# A nanobody against a RelE/StbE family toxin

An exposed aromatic ring amid polar loops poses a mixed problem for recognition: a binder has to cover the nonpolar surface while offering partners to the charges and backbone groups around it. Here that surface belongs to a RelE/StbE family mRNA interferase, a type II toxin-antitoxin system toxin from the Patescibacteria group. All structures and binding outcomes below are a computer model's predictions, not measurements.

Target sequence: MLNIITDTKFKKSFKKKDKFVQNKTIERIRIFRKDPFNILLNNHSLEGEYKGKRSFNITGDYRIIFYYINEDTVCFIDIGTHSELYE

Starting nanobody: EVKLVESGGGLVQPGGSLRLSCAASGRTLSDFNIGWYRQTPGKQRDLVAGIYDEGIKQYGDSVKGRFTISRDNTKNTVYLQMNSLKPEDTAVYYCAAYPSSSYPADFRSYWGQGTQVTVSS

Folding the sequences together gives this model.
């Protein structure tokens, strides 16, 4: 399974989300750690200000921005809706 | 639409090697994240190895250091080199392609029919 390291910004953003979003996030992280290719995640590379990063979907318009530290470990940078992440 | 065909499975002794191929037609694999999965009867398909459209590779814990995934875009083919094979590696191996686009117009994963790998003395 993938090891997860979280950025301080991710921790702050996650804490601000309501419990429904937090619970869905925990569920999607479980899926991601076992199979980051799972179709539900829509795991894809990003452009613009997040070039070199990837995202995967949580629920609705919520997503996690991340990148690979190495083959075994990813860093979660932030979580939010499109507008929250690109404001 | 993409069609995937796996090949290279067979019977091999423990400690042996096999190379699986996943040949694609219809669309170029450079537009996809590609995964190799394996399944034993009565169990879910487990990710064995994957390669992102940008080339980053991912391995399952039980195969790390023994298996290598690679892609040859000129042949529109993804390979799984399997070394130091163990009886526990016996399974049907499937290749899957996932669109790497950020647009949700095509949420479909594409799967091959599978190829049997049997590791037995």
């Amino acid at each position: 399974m993938l090891n997860i390291i979280t950025d301080t910004k991710f921790k702050k953003s996650f804490k601000k989300k309501d419990k429904f979003v937090q619970n869905k996030t925990i569920e999607r992280i479980r899926i991601f750690r076992k199979d980051p290719f799972n179709i539900l995640l829509n795991n894809h590379s990003l452009e613009g200000e997040y070039k070199g990063k990837r995202s995967f979907n949580i629920t609705g318009d919520y997503r996690i921005i991340f990148y690979y530290i190495n083959e075994d470990t990813v860093c979660f940078i932030d979580i939010g809706t499109h507008s929250e992440l690109y404001e | 639409e993409v069609k995937l065909v796996e090949s290279g499975g067979g019977l091999v002794q423990p400690g042996g090697s096999l190379r699986l191929s996943c040949a694609a037609s219809g669309r170029t694999l450079s537009d996809f994240n590609i995964g190799w999965y394996r399944q034993t009867p009565g169990k879910q398909r487990d990710l064995v190895a994957g390669i992102y459209d940008e080339g980053i590779k991912q391995y399952g814990d039980s195969v790390k250091g023994r298996f290598t995934i690679s892609r040859d875009n000129t042949k529109n083919t993804v390979y799984l080199q399997m070394n130091s094979l163990k009886p526990e590696d016996t399974a049907v191996y499937y290749c899957a392609a996932y669109p790497s686009s950020s647009y949700p117009a095509d949420f479909r994963s594409y799967w091959g029919q599978g190829t049997q790998v049997t590791v037995s003395s």

Numbering is sequential along each chain and follows no antibody scheme. At the start, binder N33, L47, Y52, Q58 and Y98 surround target F37, while binder D53 and E54 form salt bridges with target R54. Each round changes the baseline, the best nanobody so far, and is judged against it.

## Round 1: G50Y+S100Q

G50Y in CDR2 with S100Q in CDR3 gives a much poorer predicted binder. In the baseline, binder G50 grazes target F37 and binder S100 grazes target H44. Both replacements add bulk and could crowd the interface, but the variant has no reliable pose to show which matters.

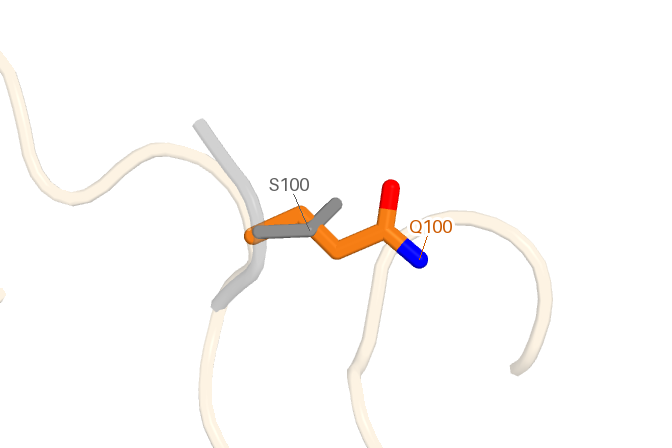
Close-up of S100Q on the baseline pose, with the old side chain gray and the new one orange; target residues, blue in close-ups, are too distant to appear. Dashes in these pictures mark polar contacts in a single prediction; the text goes by what most predictions agree on, which may be fewer bonds.

## Round 2: G50Y+Y52I

With G50Y+Y52I, both in CDR2, the nanobody is a far poorer predicted binder. Binder Y52 lies against target F37, R54 and Y68 and hydrogen-bonds to target N43 and Y68. Isoleucine offers neither ring nor hydroxyl, though its effect cannot be separated from that of G50Y. The new contacts are uncertain.

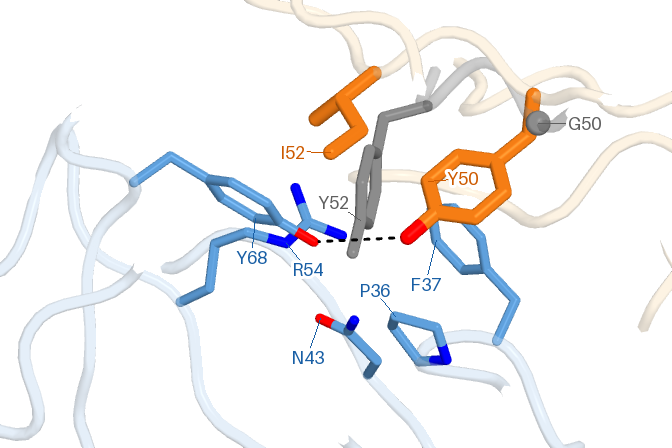
G50Y+Y52I with target P36, F37, N43, R54 and Y68.

## Round 3: E54N+K57D

The CDR2 pair E54N+K57D makes a poorer predicted binder. Neutral asparagine cannot keep the salt bridge from binder E54 to target R54, and aspartate puts a negative charge where binder K57 skirts target E71. Either could be electrostatically costly, but no dependable pose confirms this.

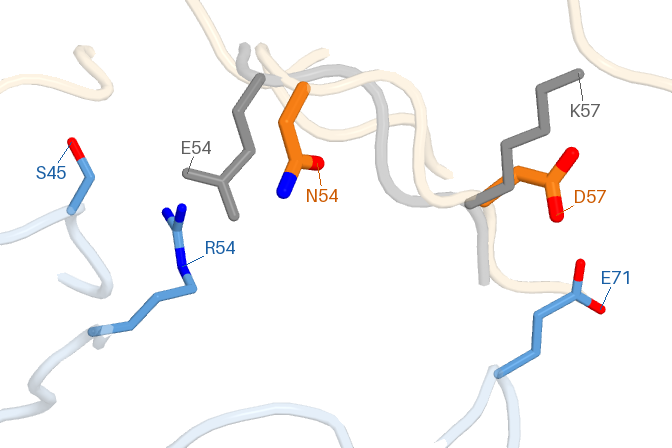
E54N+K57D with target S45, R54 and E71.

## Round 4: Y98Q+R108K

Y98Q+R108K, in CDR3, yields a better predicted binder and becomes the baseline. Binder Y98 rests on target F37 and I39, whereas the slimmer, polar glutamine rests only on I39. Binder position 108 keeps its charge and its marginal contact with I39. An aromatic ring at 98 thus seems dispensable, although the gain belongs to the pair.

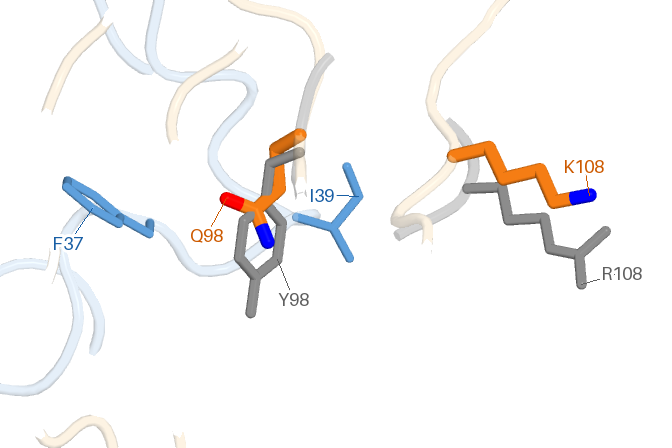
Y98Q+R108K with target F37 and I39.

## Round 5: D31T

D31T in CDR1 produces a better predicted binder and is carried forward. Neither side chain holds a steady contact with the target, so the effect is probably indirect. Binder Q98 gains a hydrogen bond to the backbone of target F37, and binder S100 gains one to target R54. Meanwhile, packing is lost between binder Q58 and target F37, and between binder Q98 and target I39.

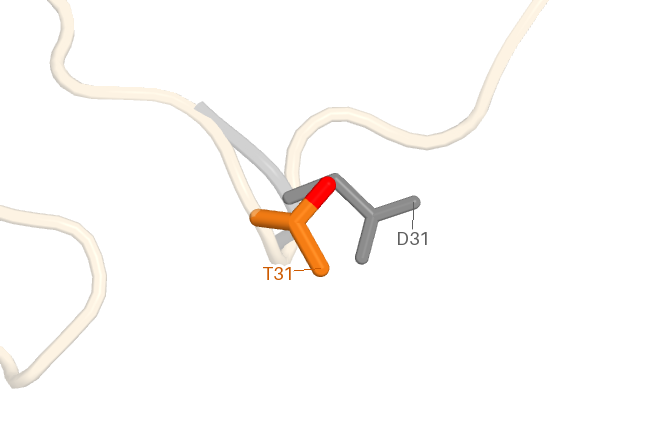
D31T, with no target residue near enough to draw.

## Round 6: G50Y+S109V

Combining G50Y with S109V in CDR3 gives a much poorer predicted binder. The original residues only brush target F37 and I39, respectively, and the variant cannot be placed with confidence. Suspicion falls on the recurring G50Y, but it again has a companion.

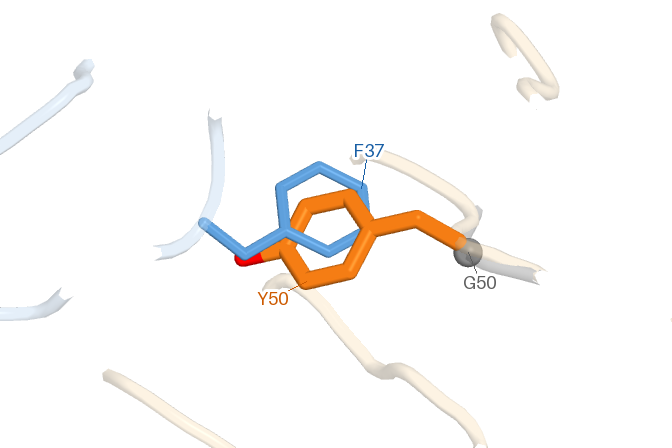
G50Y laid onto the baseline pose, beside target F37.

## Round 7: G50S

G50S alone makes a far poorer predicted binder. Binder G50 lies at the edge of contact with target F37, and even a small side chain here leaves no trustworthy pose. Glycine may leave room for the ring or permit a backbone shape that other residues resist. Either reason would also fit the tyrosine variants.

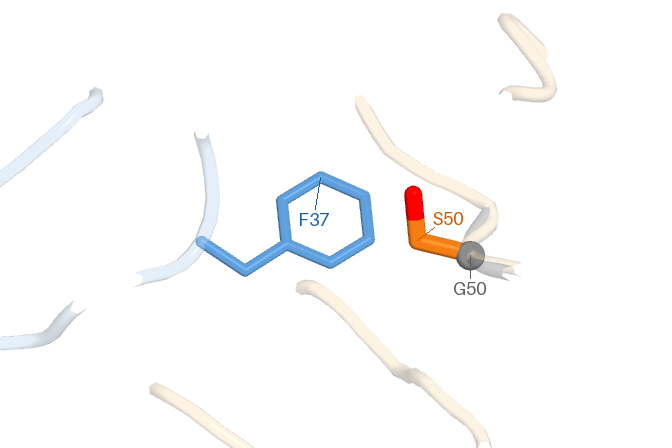
G50S laid onto the baseline pose, beside target F37.

## Round 8: I51L

After I51L in CDR2, the design is a much poorer predicted binder. Binder I51 scarcely meets target F37, and the variant's placement is uncertain, so contacts do not explain the loss. Moving the side chain's branch point may disturb the packing that positions the neighbouring binder G50 and Y52.

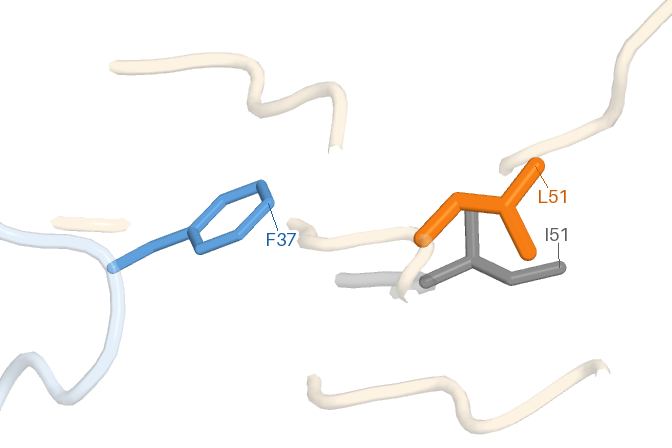
I51L with target F37.

## Round 9: S100Y

S100Y in CDR3 results in a far poorer predicted binder. In this baseline, the hydroxyl of binder S100 hydrogen-bonds to target R54. Tyrosine carries its hydroxyl much farther out, on a ring that may not fit here, and no reliable pose emerges.

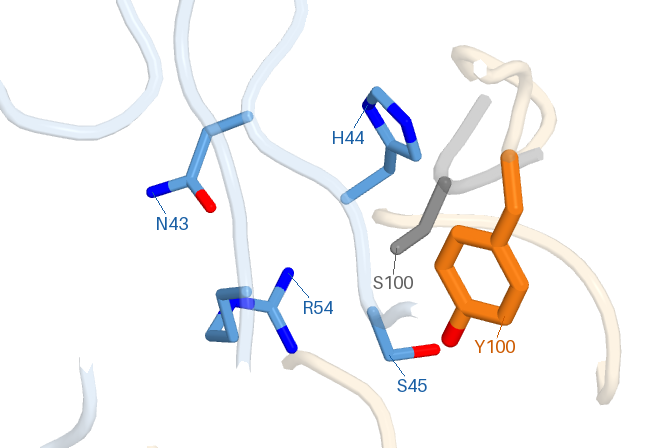
S100Y with target N43, H44, S45 and R54.

## Round 10: I34V+S109T

I34V in CDR1 plus S109T in CDR3 gives a much poorer predicted binder. Binder I34 and S109 make only glancing contact with target F37 and I39, respectively. Each change removes or adds a single carbon, yet the variant has no convincing placement. The contacts leave this unexplained.

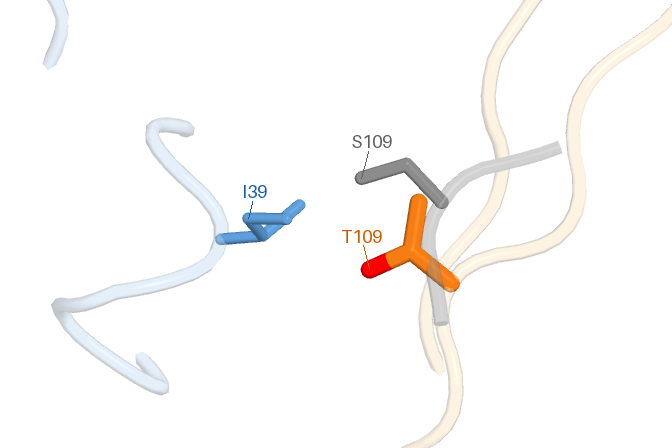
S109T with target I39.

## Round 11: I51T+S101N

The I51T+S101N variant is a far poorer predicted binder. Binder I51 borders target F37, and binder S101 in CDR3 lightly touches target N42 and H44. Where their replacements sit is uncertain. Together with I51L, the result suggests that position 51 needs isoleucine's particular shape, though S101N may contribute.

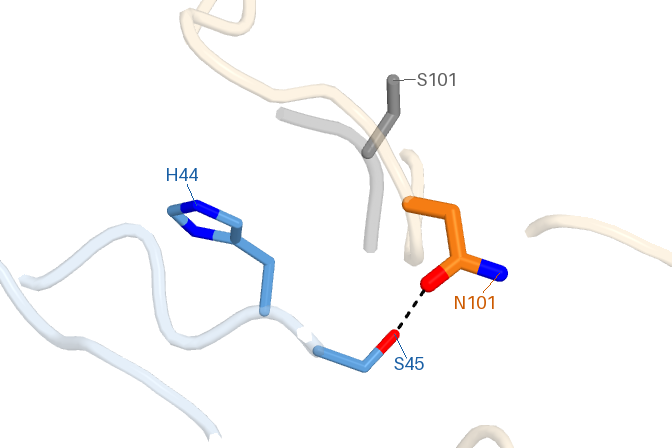
S101N with target H44 and S45.

## Round 12: P99R

P99R in CDR3 makes a better predicted binder, which takes over as the baseline. Binder P99 grazes target N43, while the arginine finds no lasting partner. Elsewhere, binder N33 gains a hydrogen bond to target R54, binder D53 gains one to target S45, and binder Q58 again meets target F37. Releasing proline's backbone constraint may let the surrounding loops settle more closely.

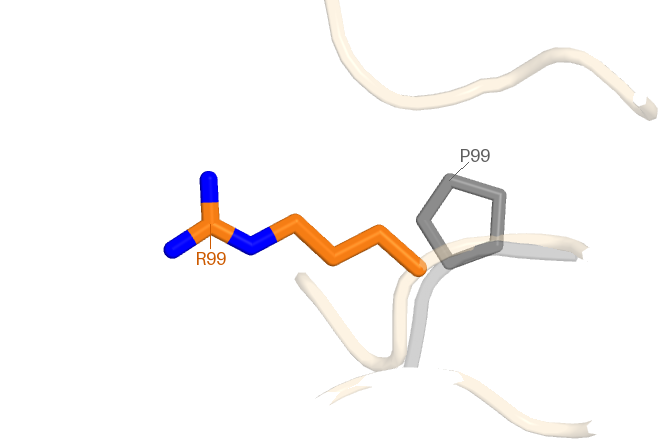
P99R, with no target residue within drawing range.

## Round 13: Y59V+S102T

Y59V in CDR2 with S102T in CDR3 yields a poorer predicted binder. Binder position 59 loses its faint contact with target E71, while threonine at 102 lies against target H44 as serine does. The backbone of binder S101 also loses a hydrogen bond to target N42. A shift in CDR3 is plausible, but neither change is tested alone.

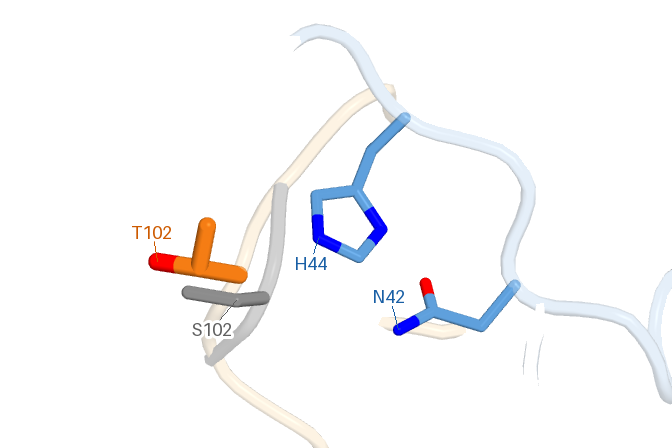
S102T with target N42 and H44.

## Round 14: G50W+S102H

With G50W+S102H, the nanobody is a much poorer predicted binder. Tryptophan puts the largest side chain where glycine adjoins target F37, and histidine enlarges a residue already resting on target H44. No credible pose results. Since even serine is rejected at binder position 50, G50W could well suffice.

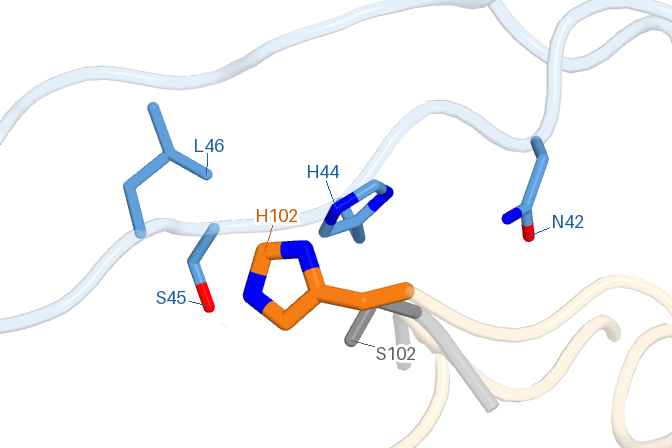
S102H laid onto the baseline pose, with target N42, H44, S45 and L46.

## Round 15: Y52W+S101E

Y52W+S101E produces a far poorer predicted binder. Tryptophan retains tyrosine's packing and its hydrogen bond to target Y68 and also reaches target P36, but loses the bond to target N43. Binder E101 lacks serine's backbone bond to target N42. Hydrogen bonds from binder N33 to target N43 and R54, and from binder D53 to target S45, also disappear. The larger ring, the new charge or both may disrupt this polar network.

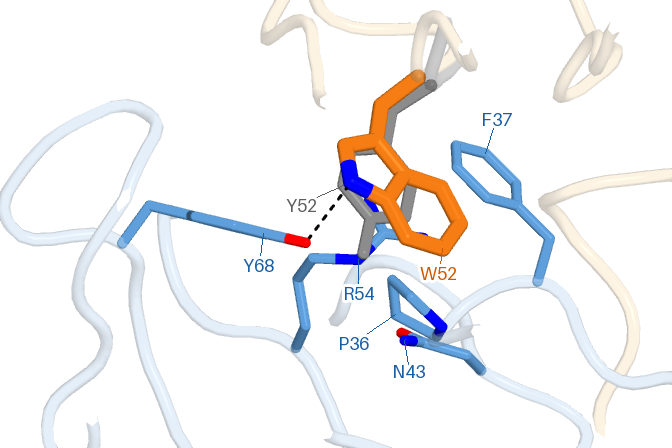
Y52W with target P36, F37, N43, R54 and Y68.

## Round 16: N33W+I56M

N33W in CDR1 and I56M in CDR2 together give a much poorer predicted binder. Binder W33 still covers target F37 but forfeits asparagine's hydrogen bonds to target R54 and the N43 backbone. Binder M56 keeps contact with target Y68 and extends to E71. Binder S100 gains a backbone-to-backbone bond with target S45 but leaves H44, while binder Y52 loses its packing against target N43 and binder D53 its bond to S45. Loss of the amide at 33 is a plausible cause, though not an isolated one.

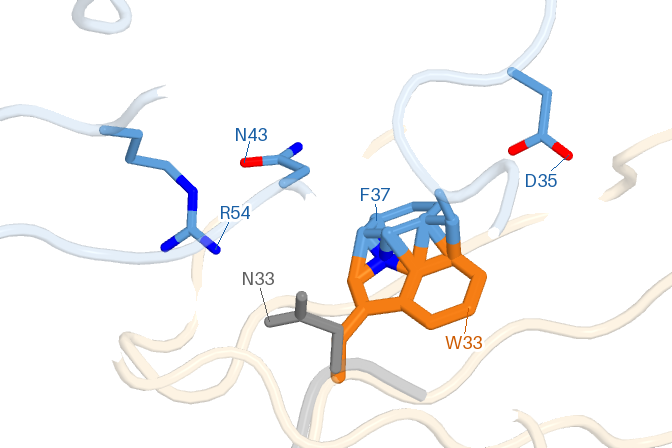
N33W with target D35, F37, N43 and R54.

## Round 17: Q98V+K108E

The CDR3 pair Q98V+K108E makes a far poorer predicted binder. Valine still rests on target I39, but its side chain cannot replace glutamine's hydrogen bond to the target F37 backbone. Binder position 108 reverses charge while remaining peripheral. Binder S109 now meets I39, yet binder N33 loses its bond to target R54, and binder D53 and S100 lose bonds to target S45. Either lost polarity or charge reversal could be responsible.

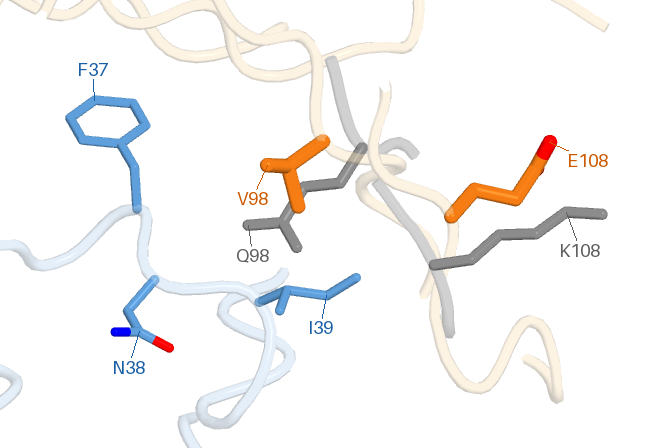
Q98V+K108E with target F37, N38 and I39.

## Round 18: Y52F+Q98K

Y52F+Q98K gives a better predicted binder, and both changes are kept. Phenylalanine gives up the hydrogen bonds to target N43 and Y68 but preserves the ring's packing and adds target P36. Lysine stays against target I39 and trades the F37 backbone bond for packing and hydrogen bonding with target N42, which loses its bond to binder S101. The hydroxyl at 52 appears dispensable in this pairing, although neither change earns sole credit.

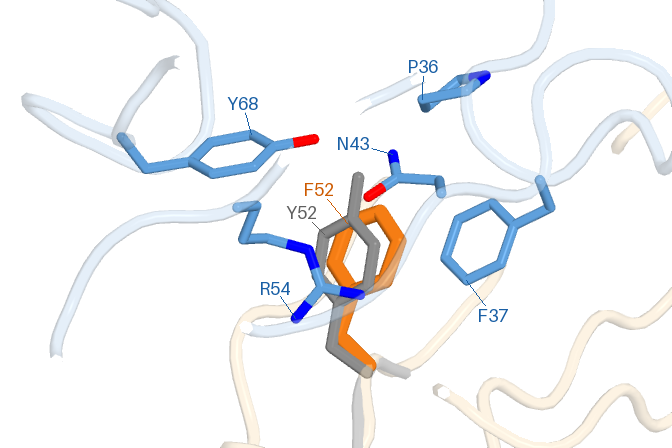
Y52F with target P36, F37, N43, R54 and Y68.

## The resulting design

The round 18 design is the best of the series and a much better predicted binder than the start, from which it differs by D31T+Y52F+Y98K+P99R+R108K.

Final sequence: EVKLVESGGGLVQPGGSLRLSCAASGRTLSTFNIGWYRQTPGKQRDLVAGIFDEGIKQYGDSVKGRFTISRDNTKNTVYLQMNSLKPEDTAVYYCAAKRSSSYPADFKSYWGQGTQVTVSS

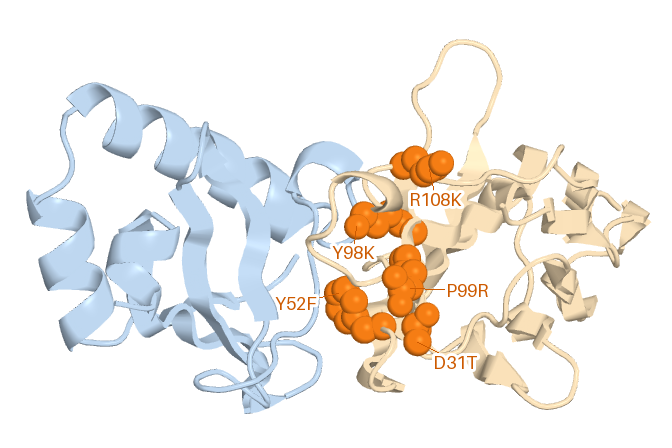
The whole final complex, with the target pale blue, the binder pale orange and side chains that differ from the start as orange spheres.

## What this target wants

The predictions favor a close fit around target F37 and Y68, built from binder N33, L47, F52, I56 and Q58. Binder position 52 suits a phenyl-sized ring, 50 needs glycine, and 51 does best as isoleucine. A small amide at 33 combines packing with hydrogen bonding, and acidic binder D53 and E54 complement target R54. Framework Y37, D61 and K64 add polar contacts with target D35, M1 and D72, respectively, though none is varied.

In CDR3, the predictions favor a long polar side chain at 98, with lysine spanning target I39 and N42 alongside binder F107, and small serines at 100 and 102 against target H44. Binder T31 and R99 help, apparently indirectly.

The clearest things to avoid in the binder are a side chain at 50, leucine at 51 and a large ring at 100. Tryptophan at 33 or 52 and new acidic residues at 57, 101 or 108 also look unfavorable, although that evidence comes only from paired changes.